Side-chain swaps in a minibinder against a Vulcanisaeta SpoVT-AbrB domain-containing protein

The target is a SpoVT-AbrB domain-containing protein from Vulcanisaeta, with the sequence: MTFTEEIKVGRKGLPVNELPYTIKVYINNQVLVPANLVRSLGLDKVKYVSVIMEYNGYKIEVDNVKLLRTRHTASRQFTIPKEIREKYGIRPFDNVTIHMIIPRQAPPPLKN

The starting minibinder has the sequence: MTKAEIIRKVGKENGIPEEIIELHIDDAQDVYEDYKEVKINSGSDDYFDFEEYFANSHILFIKDELAQ

Predicted complex (target, then binder):
Amino acid sequence: MTFTEEIKVGRKGLPVNELPYTIKVYINNQVLVPANLVRSLGLDKVKYVSVIMEYNGYKIEVDNVKLLRTRHTASRQFTIPKEIREKYGIRPFDNVTIHMIIPRQAPPPLKN
Amino acid sequence: MTKAEIIRKVGKENGIPEEIIELHIDDAQDVYEDYKEVKINSGSDDYFDFEEYFANSHILFIKDELAQ
């Protein structure tokens, strides 16, 4: 096995253009959706998604989360809700596997 | 920290030229407001301040773009 970590620094990560993919949860409980996957799934204009993910053998549905985006990149990020993290014990730097990303409409406004 | 100090620190920590960091930081304030909104709407008050957000969350956008 050839260790190629220096080749990957300063490049797009793994060419992730299809589901499923496995990725670490980042320190603030954010999950990156790599640019190649956003493009291949046609998510460019999608603001909200539901996500089906797997962690420690559990199939977990994360409903109607907002995709964070920037003008300069095609990648997105979403936040794993606190309730989900606490229920399943998901911690920063754990691996999760993303199985589905389903476009959704914006949630209704919170009731006054 | 000032914007210039953030740019210098984050560029140094990640080995990314300051010119690239500067391009992304101008956009990042708007994205940070969305990040805060998501945290607040999910019932969480413990979100990062802008400096921490940029250095620890927003940087992932930049790294994914540069990895090509």
């Amino acid at each position: 096995m050839t260790f190629t970590e220096e080749i990957k620094v300063g490049r797009k990560g793994l060419p992730v253009n299809e589901l499923p993919y496995t990725i670490k949860v980042y320190i603030n409980n954010q999950v990156l959706v790599p640019a190649n996957l956003v493009r291949s799934l046609g998510l460019d204009k999608v603001k909200y998604v539901s996500v089906i993910m797997e962690y420690n053998g559990y199939k977990i549905e994360v409903d109607n989360v907002k995709l964070l985006r920037t003008r300069h990149t095609a990648s997105r990020q979403f936040t794993i809700p606190k309730e989900i993290r606490e229920k399943y014990g998901i911690r920063p730097f754990d691996n999760v596997t993303i199985h589905m990303i389903i476009p959704r409409q914006a949630p209704p406004p919170l009731k006054n | 920290m000032t914007k210039a100090e953030i740019i210098r620190k984050v560029g140094k920590e990640n080995g990314i030229p300051e010119e690239i960091i500067e391009l992304h930081i101008d956009d990042a304030q708007d994205v940070y407001e969305d990040y805060k909104e998501v945290k607040i709407n999910s019932g969480s008050d413990d979100y990062f301040d802008f400096e921490e957000y940029f250095a620890n969350s927003h940087i992932l956008f930049i790294k994914d773009e540069l990895a090509q």

All structures and binding changes here are computed predictions, not measurements.

The first variant carries H58F, in the binder's third helix, where the histidine only grazes the target's T70. Modeling suggests that the binder gains affinity with this swap. The phenylalanine rests against T70, and its nonpolar ring probably suits the threonine's methyl group better than a polar imidazole does. This variant becomes the running best.

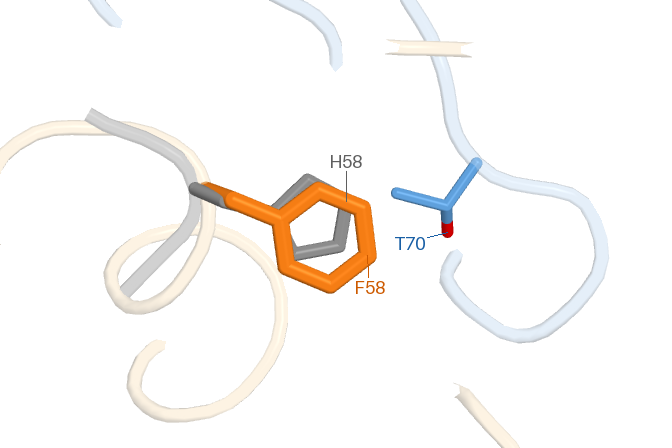
H58F beside the target's T70, with the old side chain in gray, the new one in orange and target residues in blue. Dashes in these pictures mark polar contacts in a single prediction; the description keeps to bonds found in a majority of the models.

The next variant pairs S42N, in the second helix, with S57I, in the third. S42 brushes the target's K82, while S57 hydrogen bonds to the target's N28, Q30 and, through backbone, Q77. The pair is predicted to make the binder superior to the running best. N42 meets the target's P81, I57 lies against the target's Y26 and N28, and the binder's E65 gains a salt bridge to the target's R39. Added nonpolar contact may outweigh the lost hydrogen bonds, though neither swap can be credited alone. Both are kept.

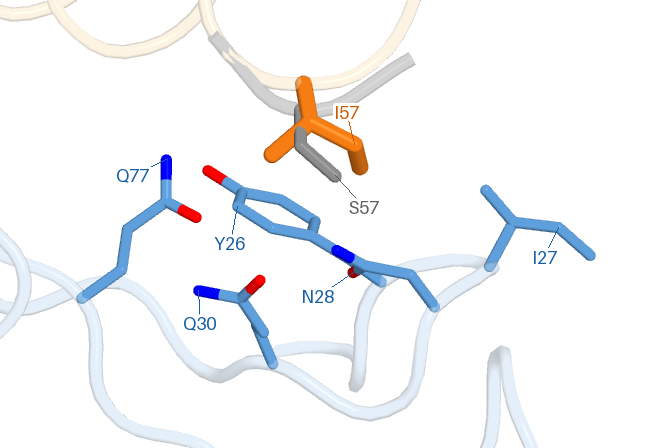
S57I with the target's Y26, I27, N28, Q30 and Q77.

E65R changes a third-helix glutamate that bridges to the target's R39, touches its T73 and hydrogen bonds to its A74 backbone. The variant is expected to be a far looser binder than the running best. The model cannot place it reliably on the target, plausibly because a positive charge now faces R39. The glutamate stays.

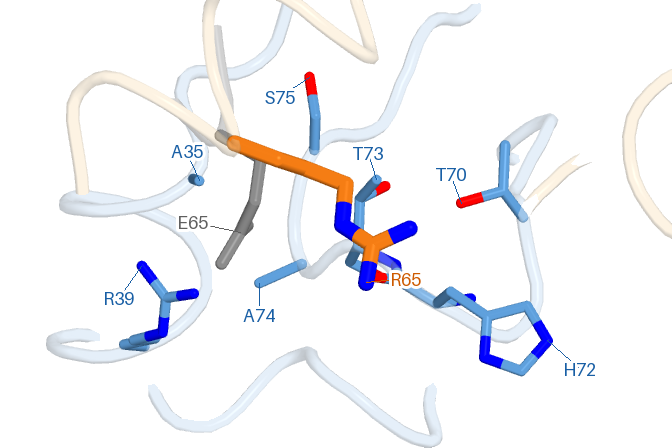
E65R laid onto the earlier design's pose, near the target's R39, T73 and A74.

E37I replaces a second-helix glutamate that is only in marginal contact with the target's K66. Modeling indicates that this greatly loosens binding. No dependable complex emerges, and so faint a contact does not explain the loss. The glutamate may offer longer-range attraction to the lysine or support the binder's own helix, and it is retained.

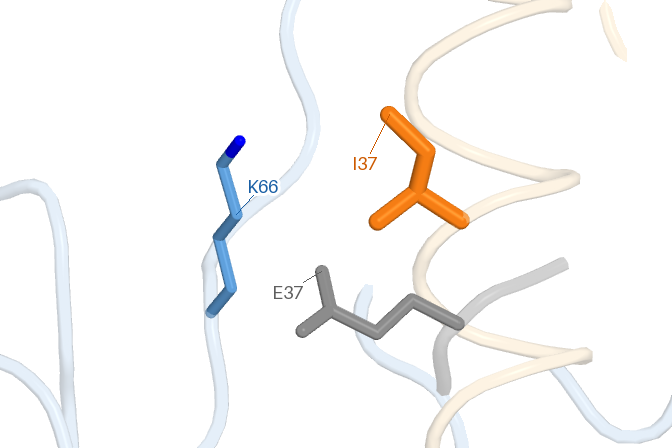
E37I beside the target's K66.

K39Y alters a second-helix lysine that touches the target's N28, hydrogen bonds to its backbone and sits near the target's positively charged R85. The swap is predicted to help binding. The tyrosine settles against the target's T79, and the gain probably reflects both relief of charge repulsion and the ring's broad surface. Y39 joins the running best.

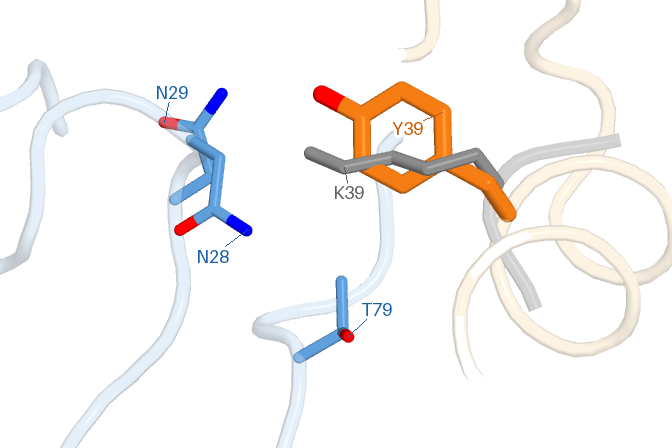
K39Y with the target's N28, N29 and T79.

E37Y, Y53L and F61N are made together. E37 skims the target's K66, and Y53, in the third helix, skims its N28 and Q30. F61, in the same helix, lies amid the target's L68, R69, T70, S75, R76 and Q77. With these swaps, predicted affinity falls steeply. The binder's placement becomes uncertain. Trading a well-enclosed ring for a small amide is a likely cause, but position 37 has also proved sensitive, so the blame cannot be assigned. None is kept.

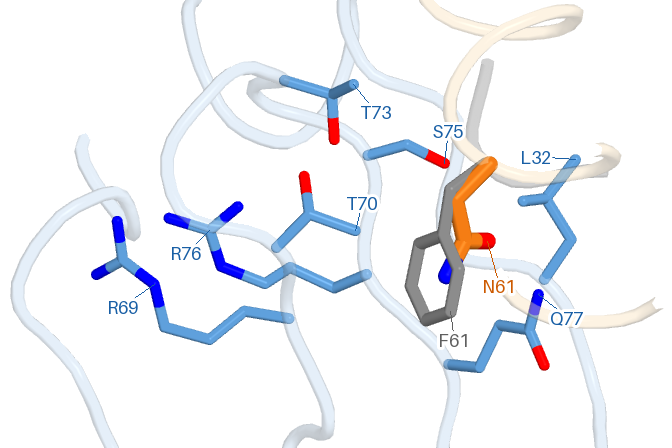
F61N laid onto the earlier design's pose, among the target's R69, T70, S75, R76 and Q77.

F58Y adds a hydroxyl to the binder's ring that rests against the target's T70. Modeling suggests that the binder loses much of its affinity. There is no trustworthy complex to inspect, but the hydroxyl may be crowded or lack a partner. Since histidine also fares worse than phenylalanine, the site seems to prefer a wholly nonpolar ring, and F58 remains.

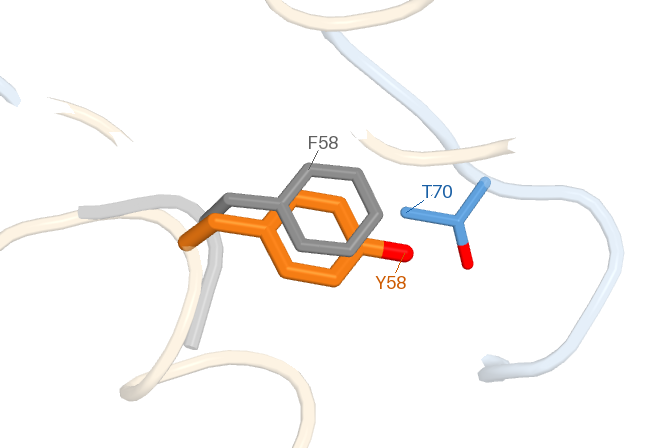
F58Y beside the target's T70.

F61M replaces the binder's ring between the target's L68–T70 and S75–Q77 stretches. This is predicted to make the binder far inferior to the running best. Methionine retains T70 and S75–Q77 and adds a backbone hydrogen bond with S75, but it loses L68 and R69. A thin, flexible chain apparently cannot fill the space as a flat ring does, so F61 stays.

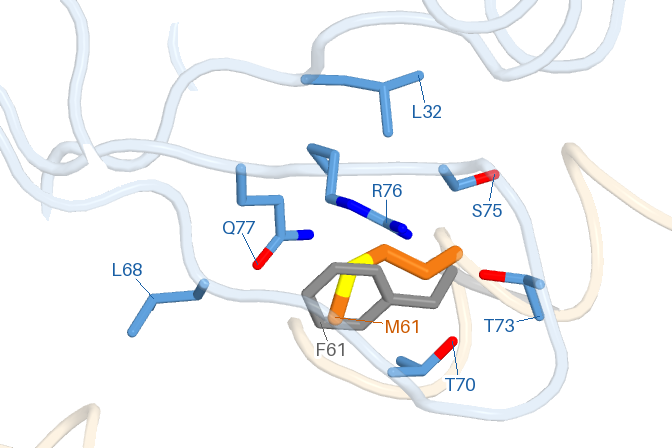
F61M among the target's L68, T70, S75, R76 and Q77.

F48L changes a residue in the loop between the binder's second and third helices, where it covers the target's I27 and N28. The predicted result is a much looser binder than the running best. Leucine reaches only N28. Elsewhere, the binder's D27 loses its salt bridge to the target's R71, and its D64 parts from the target's P34 and S75. The ring may both cover I27 and steady the binder's seating, and it is retained.

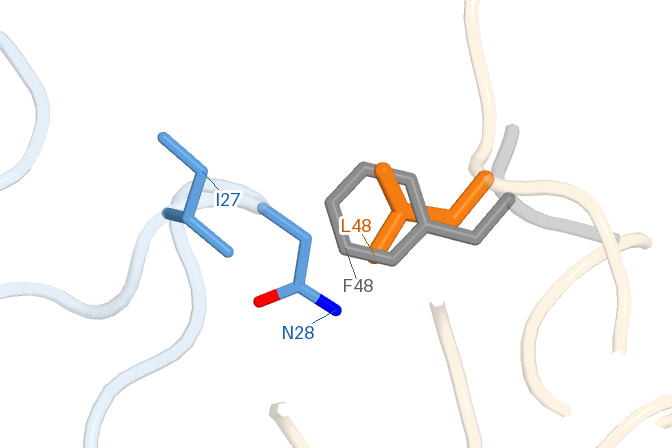
F48L with the target's I27 and N28.

D27Q is combined with F48Y. D27, in the second helix, touches the target's T70 and holds its R71 by a salt bridge and a hydrogen bond to the backbone, while F48 covers the target's I27 and N28. The modeled complex suggests that the pair sharply loosens binding. Y48 keeps the ring's contacts, and Q27 keeps all but the salt bridge. Lost charge pairing is a reasonable explanation, although a cost from the new hydroxyl cannot be excluded. Both are set aside.

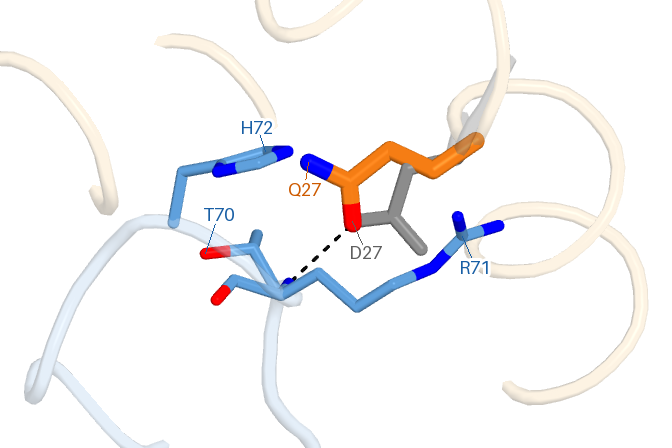
D27Q with the target's T70, R71 and H72.

H24N and V38F both lie in the second helix, where H24 leans on the target's H72 and V38 on its K66. Together they are predicted to hurt binding badly. N24 hardly reaches H72, and F38 contacts the target's T79 instead of K66. Either the lost histidine contact or the added bulk could be responsible, and neither swap is kept.

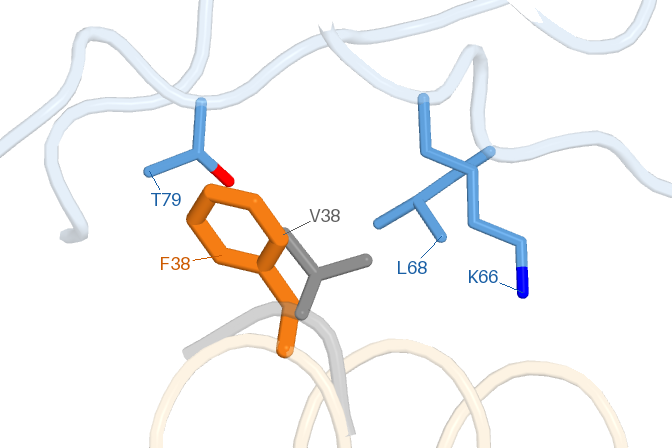
V38F with the target's K66, L68 and T79.

S44Y and D49S fall in the binder's loop. S44 grazes the target's K82 and R85, and D49 has no lasting target contact. Where both are made, predicted affinity drops a long way. Yet Y44 spreads over the target's N29, T79, P81 and K82 and hydrogen bonds to its R85 and I80 backbone. S49 remains out of contact, while the binder's L23 loses the target's H72 and its D34 loses the salt bridge to the target's K66. Local gains may be outweighed by these distant losses. The running best is unchanged.

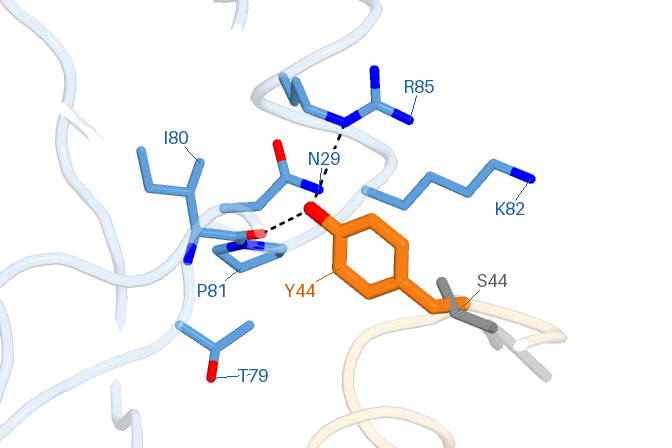
S44Y with the target's N29, T79, I80, P81, K82 and R85.

H24T, D30W and S44E come next. H24 meets the target's H72, D30 in the same helix bridges to the target's R71, and S44 lightly touches the target's K82 and R85. Modeling suggests a large loss of affinity. E44 contacts K82 and bridges to R85, but T24 lets go of H72, W30 lies against R71 without pairing its charge, and the binder's D64 loses the target's P34 and S75. The new salt bridge seems insufficient compensation, and all three are dropped.

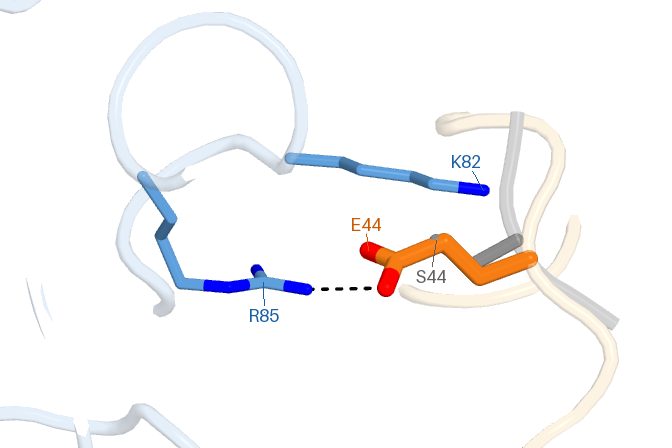
S44E with the target's K82 and R85.

E18D, S44Y and D45T are made together. Neither E18 in the second helix nor D45 in the loop holds a target contact, and S44 sits at the fringe of the target's K82 and R85. The combination is predicted to bind better than the running best. D18 and T45 stay clear of the target, Y44 makes the same broad contacts as before, and the binder's D34, Y35 and V38 close onto the target's L68. The tyrosine is a plausible contributor, but it is never tested alone. Its opposite fortunes suggest that the accompanying swaps matter, perhaps by shaping the loop. All three are carried forward.

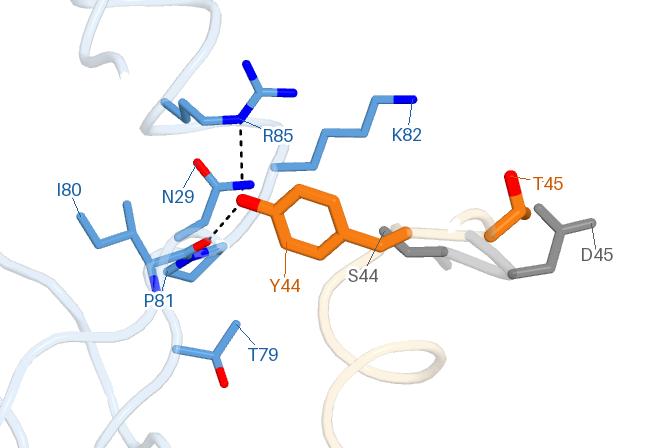
S44Y and D45T near the target's N29, T79, I80, P81, K82 and R85.

Y39L replaces a binder tyrosine that now touches the target's N28 and T79 and hydrogen bonds to its N29 and N28 backbone. The variant is expected to bind more loosely than the running best. Leucine makes only glancing contact with the target's N28, Q30 and T79, and the binder's D34 and Y35 leave the target's L68. Being uncharged seems not to be enough here, as tyrosine also offers reach and hydrogen bonding. Y39 stays.

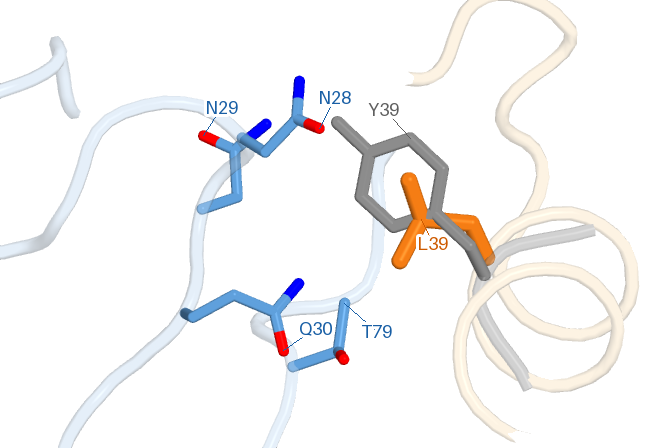
Y39L with the target's N28, N29, Q30 and T79.

V31Q changes a second-helix valine that rests on the target's T70. The modeled complex suggests that binding is essentially unchanged. Glutamine hydrogen bonds to the backbone of the target's R69, while the binder's F61 loses touch with that residue. The polar gain may roughly balance the lost packing, and the running best keeps its valine.

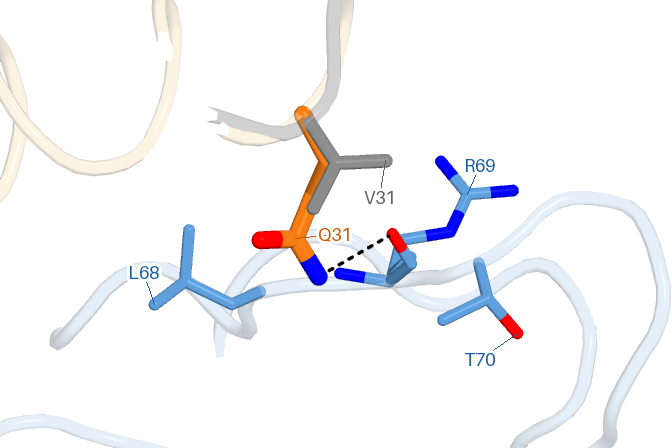
V31Q with the target's L68, R69 and T70.

Y35Q is paired with D64Y. Y35, in the second helix, lies against the target's Q30 and L68. D64, in the third, nestles among the target's L32, P34 and S75, hydrogen bonding to S75 and the A35 backbone. These swaps are predicted to hurt binding severely. The model finds no convincing arrangement. One swap strips a ring from L68 and the other puts a bulky ring in a snug hydrogen-bonding site, so either could be at fault. Neither is adopted.

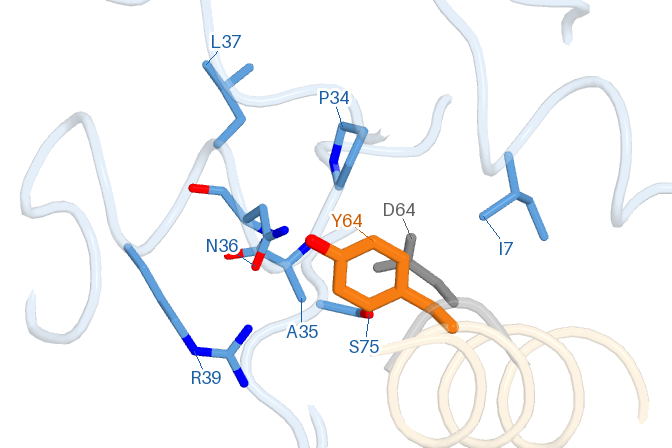
D64Y laid onto the earlier design's pose, near the target's P34, A35 and S75.

D34V and E65H each replace an acidic binder residue. D34 bridges to the target's K66 and touches its L68, while E65 engages the target's R39, T73 and A74. With both swaps, predicted affinity plunges. The complex is too uncertain to read, but removing the partners of two positive target residues is a likely reason, consistent with E65R. Both acids stay.

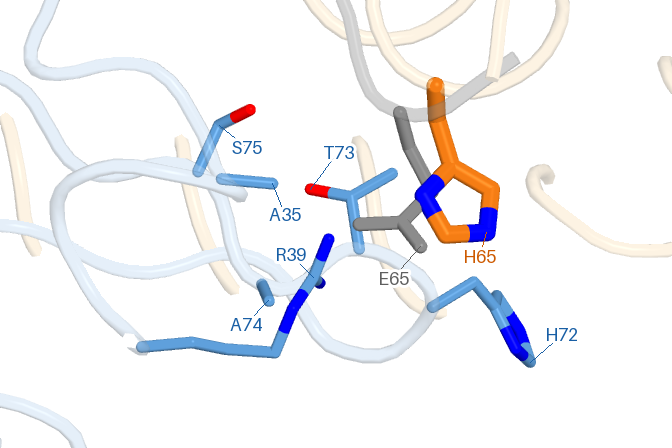
E65H near the target's R39, T73 and A74.

The overall best design carries E18D, K39Y, S42N, S44Y, D45T, S57I and H58F. It is predicted to bind far better than the start, with a confidently modeled interface, and its sequence is: MTKAEIIRKVGKENGIPDEIIELHIDDAQDVYEDYKEVYINNGYTDYFDFEEYFANIFILFIKDELAQ

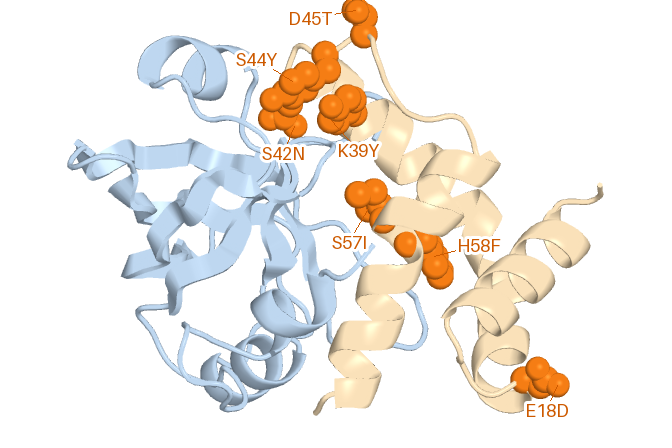
The final complex, with the target in pale blue, the binder in pale orange and side chains that differ from the start as orange spheres.

The predictions favor a binder that presents rings to this target's strands and loops. Phenylalanine is preferred at binder position 61, between the target's L68–T70 and S75–Q77, at 58 against T70, and at 48 over I27 and N28. Tyrosine suits position 39, where it can both pack and hydrogen bond near the target's N28, N29 and T79. The binder's Y44, N42 and I57 extend the contact, though each is supported only in combination, and position 31 accepts valine or glutamine.

Around these rings, the predictions favor acids facing the target's positive charges: E65 toward R39 and, on evidence from combined swaps, D27 and D30 toward R71 and D34 toward K66. They also favor keeping the binder's E37 despite its faint contact and, more tentatively, its H24, Y35, V38 and D64. They disfavor positive side chains near the target's R39 or R85, aliphatic replacements for the rings at binder positions 39, 48 and 61, and a hydroxyl on the ring at 58.